Side-chain edits in a minibinder for dUTP diphosphatase

The target is dUTP diphosphatase, with the sequence: MIVTNVKYFDEKMPKLEKKPHGDWIDVRAASISINGEKFDWLIDDEGKYYVPYFAGQFLLIGLGIAIQCPDRHEAHVAPRSSTFKNYGLIQTNSVGVIDWSYRGNNDQWFSPMLAMRDGRIEKYDRIAQFRFVEKMPRLSIKECVEFVDSVDRGGYGSTGVK

The binder starts from the sequence: QKKAIKKAIEFVAKIFRKYPDDIRKFARVLNKEFKKRGKEISLFGISERRAVDYLLQYHTVLKKKGFSNEEIEEELVELIEQMAR

Folding the sequences together gives this model.
Amino acid sequence: MIVTNVKYFDEKMPKLEKKPHGDWIDVRAASISINGEKFDWLIDDEGKYYVPYFAGQFLLIGLGIAIQCPDRHEAHVAPRSSTFKNYGLIQTNSVGVIDWSYRGNNDQWFSPMLAMRDGRIEKYDRIAQFRFVEKMPRLSIKECVEFVDSVDRGGYGSTGVK
Amino acid sequence: QKKAIKKAIEFVAKIFRKYPDDIRKFARVLNKEFKKRGKEISLFGISERRAVDYLLQYHTVLKKKGFSNEEIEEELVELIEQMAR
């Protein structure tokens, strides 16, 4: 069993939970910056904490955690399958890569997202997910002019079947 | 139409003056009043929730830029007029 250390920047934040059947762990919105300005959590009519955003705004979402990745591992952060449906947010770096060296006490994890529509994020909403990935083995990259004994596979519908 | 705009301005200004330094209380009261009085203070072409969210985001930005409470109130009133066309 590999043990990893998690630091929480927000003591009230729900703790990370590894589920038995999934490789990905949900992460939550702990702070929001919009176009470089950090916003305080507002309160709606039901007493829920939220930050509103509008289409075209860039959100830097603090995930409220720092993790020392295990030896020979890094972490990849992706949106959840429901992130766009529920929030209209697109993660702008496609996949967030947290390399092993990002292991300081102040190396908080963030998810950068572009709003494609107006919306709200509630405090601690699960808006992204991560997994650990083993690092590449040592390899040597050699240039060649052509491949030997190969046939083009083709792409973009070249293998269509109906 | 003009009546709804004037009522929206009155409610926002009144709530702001009660909580000029407490954006969370301002937000909570503003969300409640706009939800409760939606027909009375409707800003044509924009939902009550969206109007509240515009006002609150703008308030946050102005406060961080160091605007006085009097300046913020004036800007919020102007924003209501802009949202109403």

All structures and outcomes here are computed predictions, untested by experiment.

With Arg24 to Gln, in its second helix, the binder may well bind the target far less avidly. Arginine hydrogen-bonds to the backbone of target Trp41 and lies against Ile43 and Tyr49. The shorter glutamine bonds to the backbone of both Trp41 and Ile43 but gives up the packing, while binder Asn31 loses several contacts. Hydrogen bonds alone seem a poor substitute for arginine's long side chain, and the starting design remains the incumbent, the best so far.

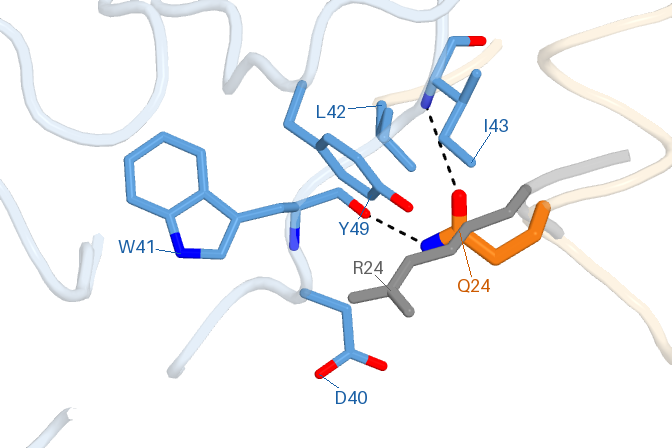
Arg24 to Gln beside target Trp41, Ile43 and Tyr49, with the old side chain gray, the new one orange and target residues blue. The close-ups each come from a single predicted structure, whose polar contacts are dashed; the text follows the consensus of the predictions, so the two can differ.

If Arg49 to Ser is made in the third helix, the incumbent is predicted to remain the better binder. Arginine rests against target Arg120 despite their like charges, whereas serine scarcely reaches it. Binder Asn31 also loses two hydrogen bonds, and binder Arg24 its contact with target Tyr49. The packing is probably worth more than the repulsion costs.

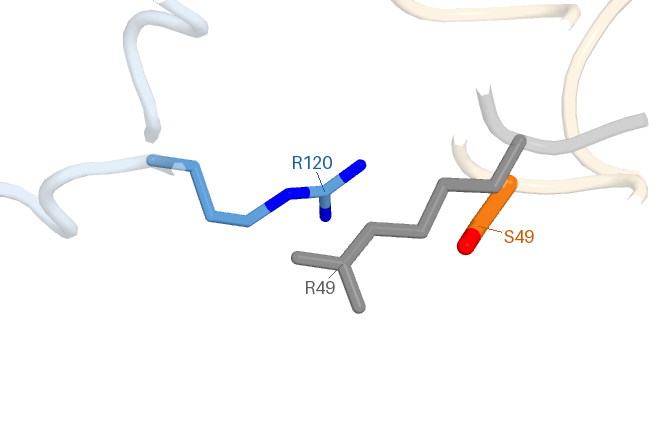
Arg49 to Ser beside target Arg120.

The next mutant carries Tyr54 to Met, also in the third helix, and its predicted affinity improves. Both side chains lie against target Phe54, so the contacts do not explain the gain, although flexible, nonpolar methionine may fit the ring more comfortably. This mutant becomes the incumbent.

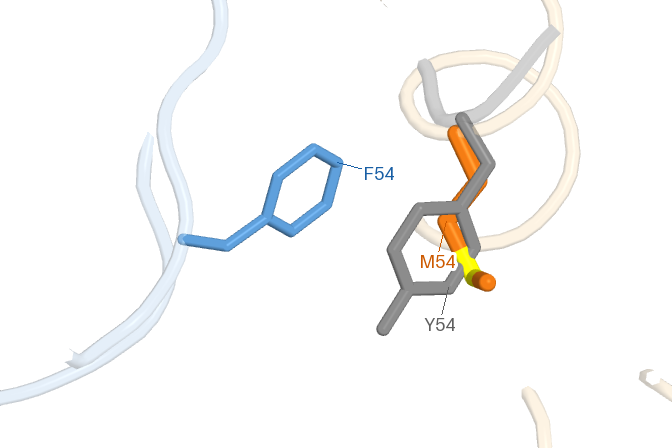
Tyr54 to Met beside target Phe54.

With Arg24 to Trp, Ala27 to Met, Lys32 to Val and Asp53 to Trp, the binder is expected to bind much less avidly. It can no longer be placed reliably on the target. In the incumbent, Ala27 touches target Leu42, Lys32 touches target Asp45, and Asp53 forms a hydrogen bond to target Tyr50 and a salt bridge to Arg120. Added bulk and lost charges could both matter, but no single edit can be blamed.

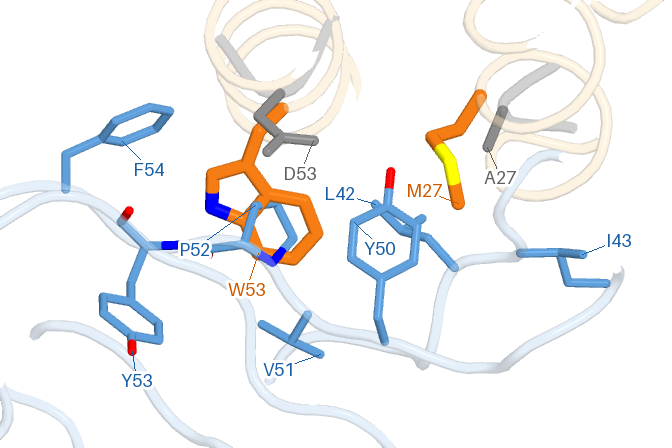
Asp53 to Trp and Ala27 to Met, overlaid on the incumbent's pose, near target Leu42, Tyr50, Pro52 and Phe54.

If Asp53 to Glu goes ahead, the incumbent should be by far the better binder. The mutant's position on the target is uncertain even though the charge is kept. Aspartate fits against target Pro52 and Phe54 while bonding to Tyr50 and Arg120, and one extra methylene plausibly pushes the carboxylate out of register.

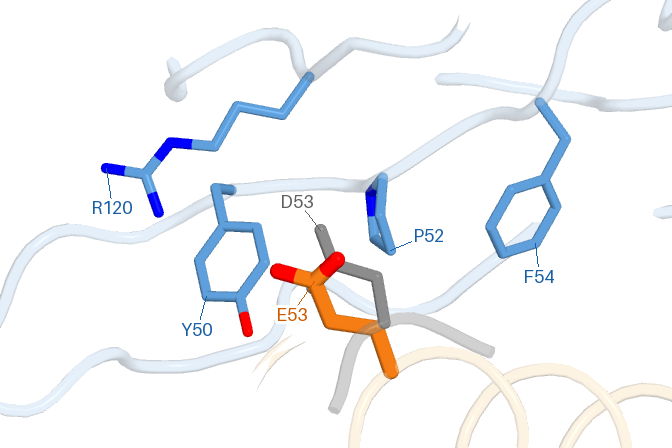
Asp53 to Glu among target Tyr50, Pro52, Phe54 and Arg120.

Another mutant combines Ile23 to Arg, Arg24 to Gly, Ala27 to Val and Thr60 to Glu. Its predicted affinity falls sharply, and no dependable binding arrangement emerges. The edits put charges where Ile23 meets target Leu42 and Thr60 meets target Phe39, remove the Arg24 side chain, and introduce two residues that suit helices poorly. Their effects cannot be separated.

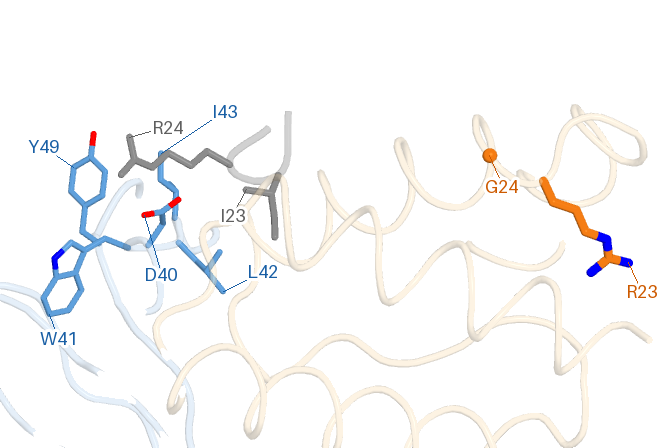
Arg24 to Gly and Ile23 to Arg, overlaid on the incumbent's pose, near target Trp41, Leu42, Ile43 and Tyr49.

With Val52 to Asp, in the third helix, the binder may well bind far more weakly. The modelled complex is unreliable, yet valine only grazes target Tyr50, so its target contacts explain little. A charge here may instead disturb the binder's own packing.

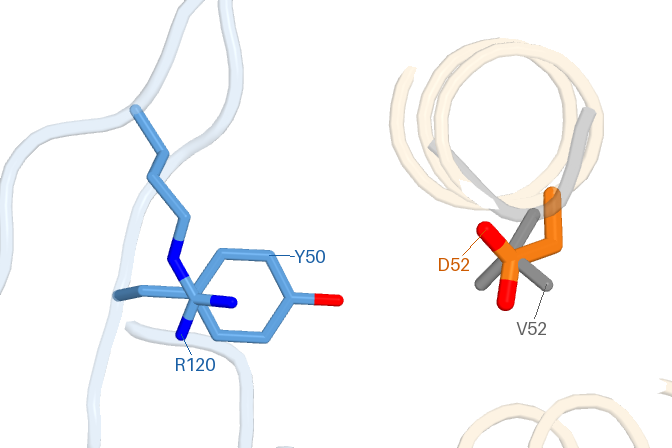
Val52 to Asp near target Tyr50 and Arg120.

If Ala27 to Ser is made in the second helix, the incumbent is predicted to be outperformed. Serine keeps alanine's contact with target Leu42 and adds a hydrogen bond to the backbone of Ile43. A small hydroxyl apparently satisfies the edge of this target strand without crowding it, and the edit is carried forward.

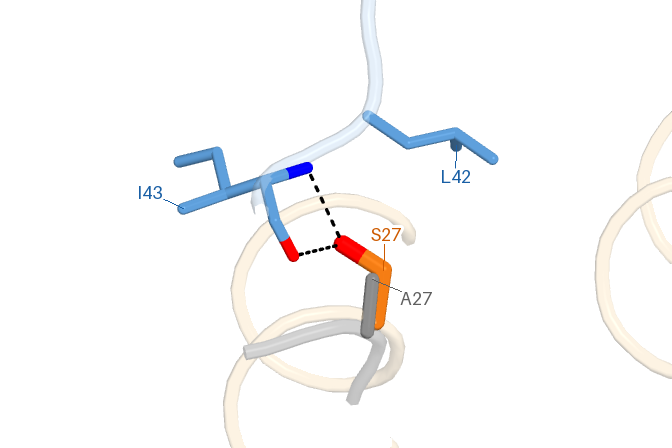
Ala27 to Ser beside target Leu42 and Ile43.

For Arg24 to Met, the computed affinity worsens. Methionine preserves the packing on target Ile43 and Tyr49 but cannot make the hydrogen bond to Trp41. Taken with the glutamine result, this suggests that the position needs both a long aliphatic stem and a polar tip, so arginine stays.

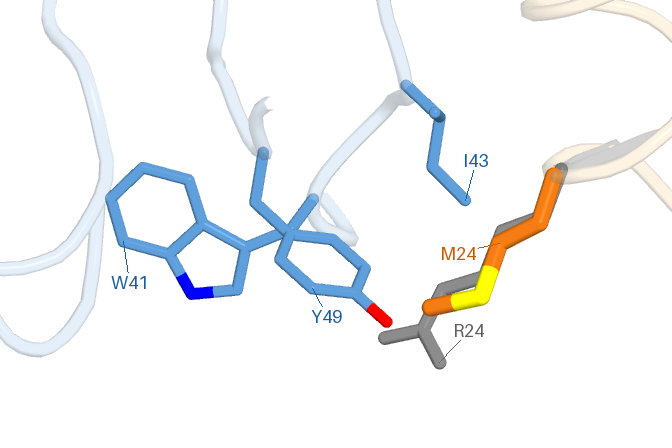
Arg24 to Met beside target Trp41, Ile43 and Tyr49.

With Arg24 to Phe, Lys32 to Phe, Arg49 to Leu and Leu56 to Ile, the binder is expected to bind far less avidly. No trustworthy placement is found. Three basic interface residues become hydrophobic, and the side chain at 56, which meets target Leu42, changes its branching. The Arg24 results make that edit a suspect, though it is not isolated here.

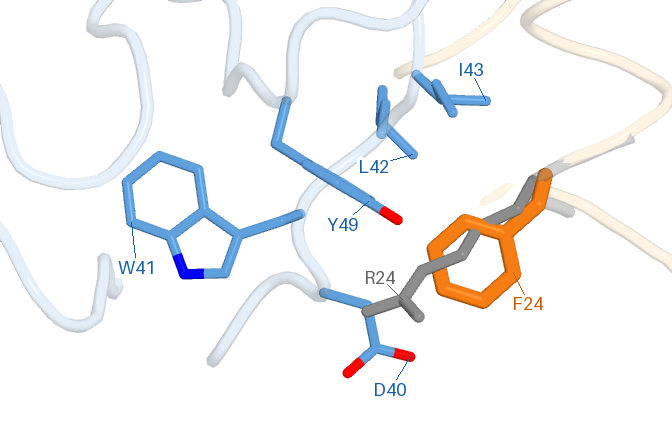
Arg24 to Phe near target Asp40, Trp41, Ile43 and Tyr49.

If Thr60 to Ile is made in the third helix, the incumbent is predicted to be roughly matched. Isoleucine retains the contact with target Phe39 and also reaches Leu42, but binder Val61 loses its own contact with Phe39. The gain and loss may cancel, and threonine is retained.

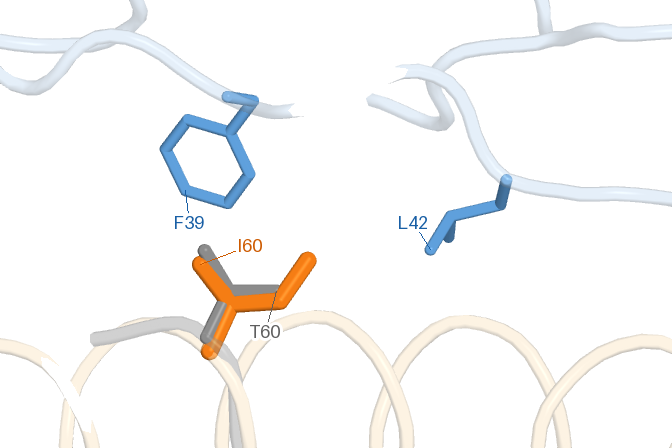
Thr60 to Ile beside target Phe39 and Leu42.

The next mutant joins Ser27 to Val, Arg28 to His, Asn31 to Val and Lys64 to Tyr. Predicted affinity is much worse, with no well-defined complex. In the incumbent, binder residues 27, 28 and 31 all hydrogen-bond to the backbone of target Ile43, and Lys64 to that of target Lys38. Valine has no polar group to offer at 27 or 31, which is a plausible but unisolated cause.

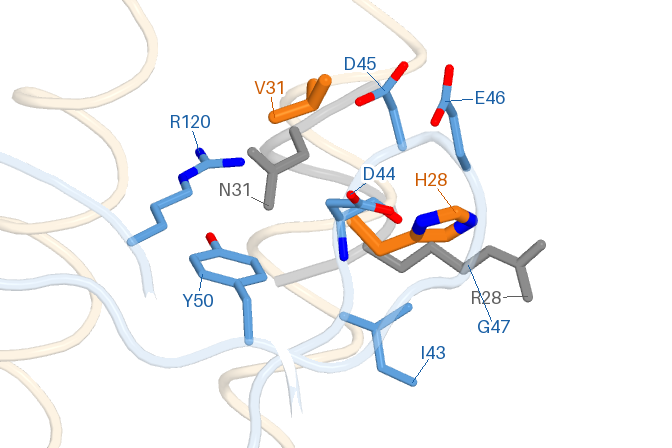
Asn31 to Val and Arg28 to His, overlaid on the incumbent's pose, near target Ile43, Asp44, Asp45, Tyr50 and Arg120.

With Arg50 to Gln, Asp53 to Ser, Met54 to Phe and Lys64 to Tyr, the binder may well bind much less tightly. Its placement is again uncertain. The first two edits remove the charges that pair with target Asp118 and Arg120, respectively, while the others put rings beside target Phe54 and Lys38. Losing both salt bridges could be costly, although any of the edits may contribute.

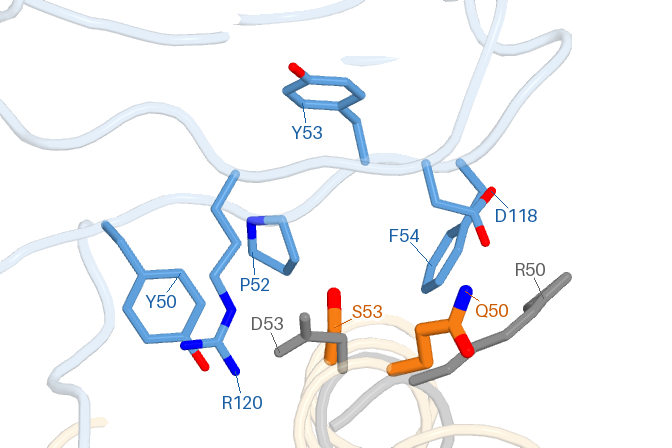
Asp53 to Ser and Arg50 to Gln, overlaid on the incumbent's pose, near target Tyr50, Phe54, Asp118 and Arg120.

If Pro20 to Ala, Arg28 to His, Tyr58 to Lys and Lys64 to Asn go ahead together, the incumbent should be outperformed. His28 keeps arginine's packing and backbone bond with target Ile43, and adds a contact with Asp45 and a hydrogen bond to the backbone of Asp44. Asn64 preserves the bond to the backbone of target Lys38, while binder positions 20, in a loop, and 58 make no lasting target contact before or after. The new contacts point to histidine, but the credit belongs to the set, and all four edits enter the incumbent.

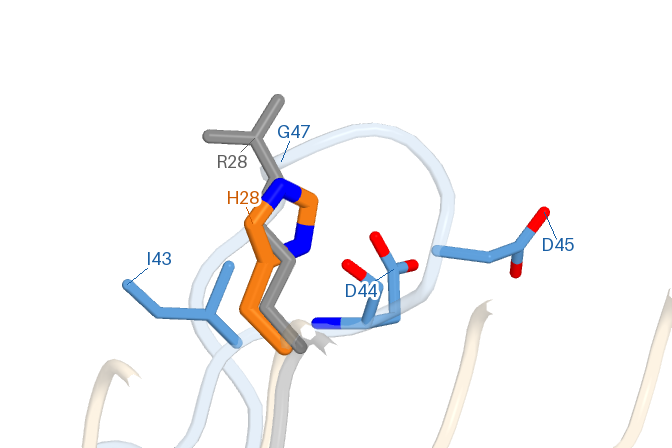
Arg28 to His beside target Ile43, Asp44 and Asp45.

For Asp53 to Val, predicted affinity drops steeply. Valine still touches target Pro52 and Phe54 but cannot bond to Tyr50 or Arg120. Binder Ser27 and His28 also lose their bonds to target Ile43, although binder Val61 gains a contact with target Glu37. Together with the glutamate result, this suggests that a carboxylate at exactly aspartate's reach anchors the wider interface.

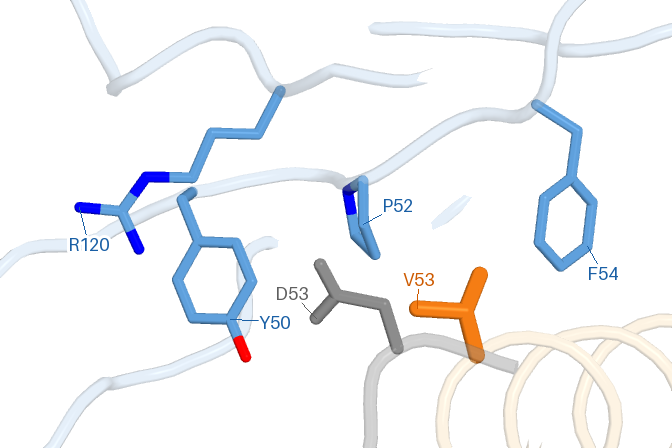
Asp53 to Val among target Tyr50, Pro52, Phe54 and Arg120.

With Asn31 to Tyr, in the second helix, the binder is expected to bind far less avidly. Asparagine hydrogen-bonds to target Tyr50, Arg120 and the Ile43 backbone, and lies against Asp44 and Asp45. Tyrosine keeps only the Asp45 contact, which binder His28 now loses. The ring is probably too large for a site that suits a compact amide.

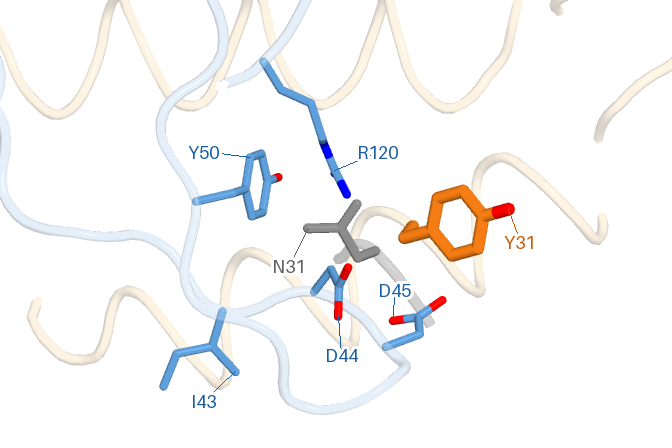
Asn31 to Tyr among target Ile43, Asp44, Asp45, Tyr50 and Arg120.

If Lys65 to Arg is made in the third helix, the incumbent is predicted to be about equalled. Lysine only brushes target Glu37, whereas arginine forms a salt bridge with it, and binder Val61 also comes against Glu37. A salt bridge at the rim may earn little in competition with water, and the edit is not kept.

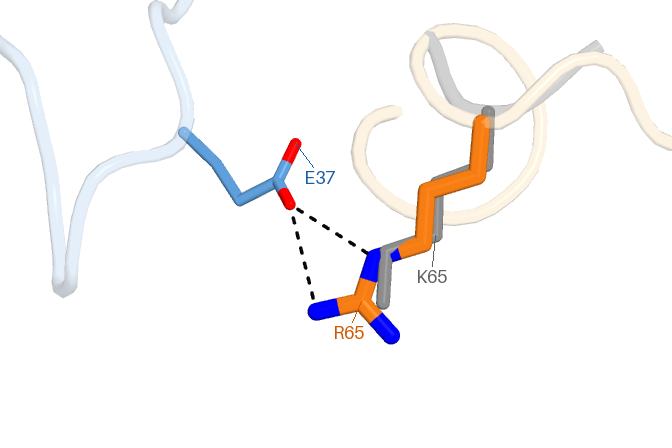
Lys65 to Arg beside target Glu37.

The best design overall carries Pro20 to Ala, Ala27 to Ser, Arg28 to His, Tyr54 to Met, Tyr58 to Lys and Lys64 to Asn. It is predicted to bind far better than the starting design, through a confidently modelled interface. Its sequence is: QKKAIKKAIEFVAKIFRKYADDIRKFSHVLNKEFKKRGKEISLFGISERRAVDMLLQKHTVLKNKGFSNEEIEEELVELIEQMAR

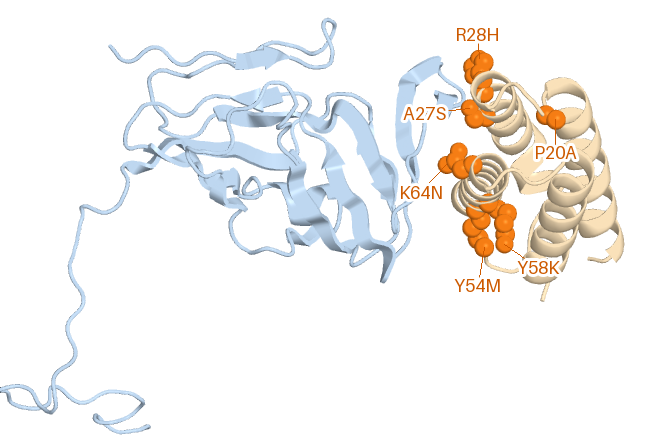
The final complex, with the target pale blue, the binder pale orange and side chains that differ from the start as orange spheres.

For this target, the predictions favor compact polar side chains at the centre of the interface. Binder Asp53 and Asn31 both engage target Tyr50 and Arg120, while Ser27, His28 and Asn31 bond to the backbone at target Ile43 and Asp44. Binder position 24 favors arginine, long enough to lie on target Ile43 and Tyr49 and, in the final design, paired with Asp40. Binder Arg49 is worth keeping despite its like-charged neighbour, and Arg50 and Lys35 supply salt bridges to target Asp118 and Asp45. The target's nonpolar residues are covered by binder Met54 on Phe54, Ile23 and Leu56 on Leu42, and Gln57 and Thr60 on Phe39.

The predictions argue against lengthening or neutralising binder Asp53, putting a bulky ring at 31, shortening Arg24 or Arg49, removing the polar tip at 24, or placing an acid at 52. Extra contacts from positions 60 and 65 bring no clear computed gain, so the central hydrogen bonds deserve priority.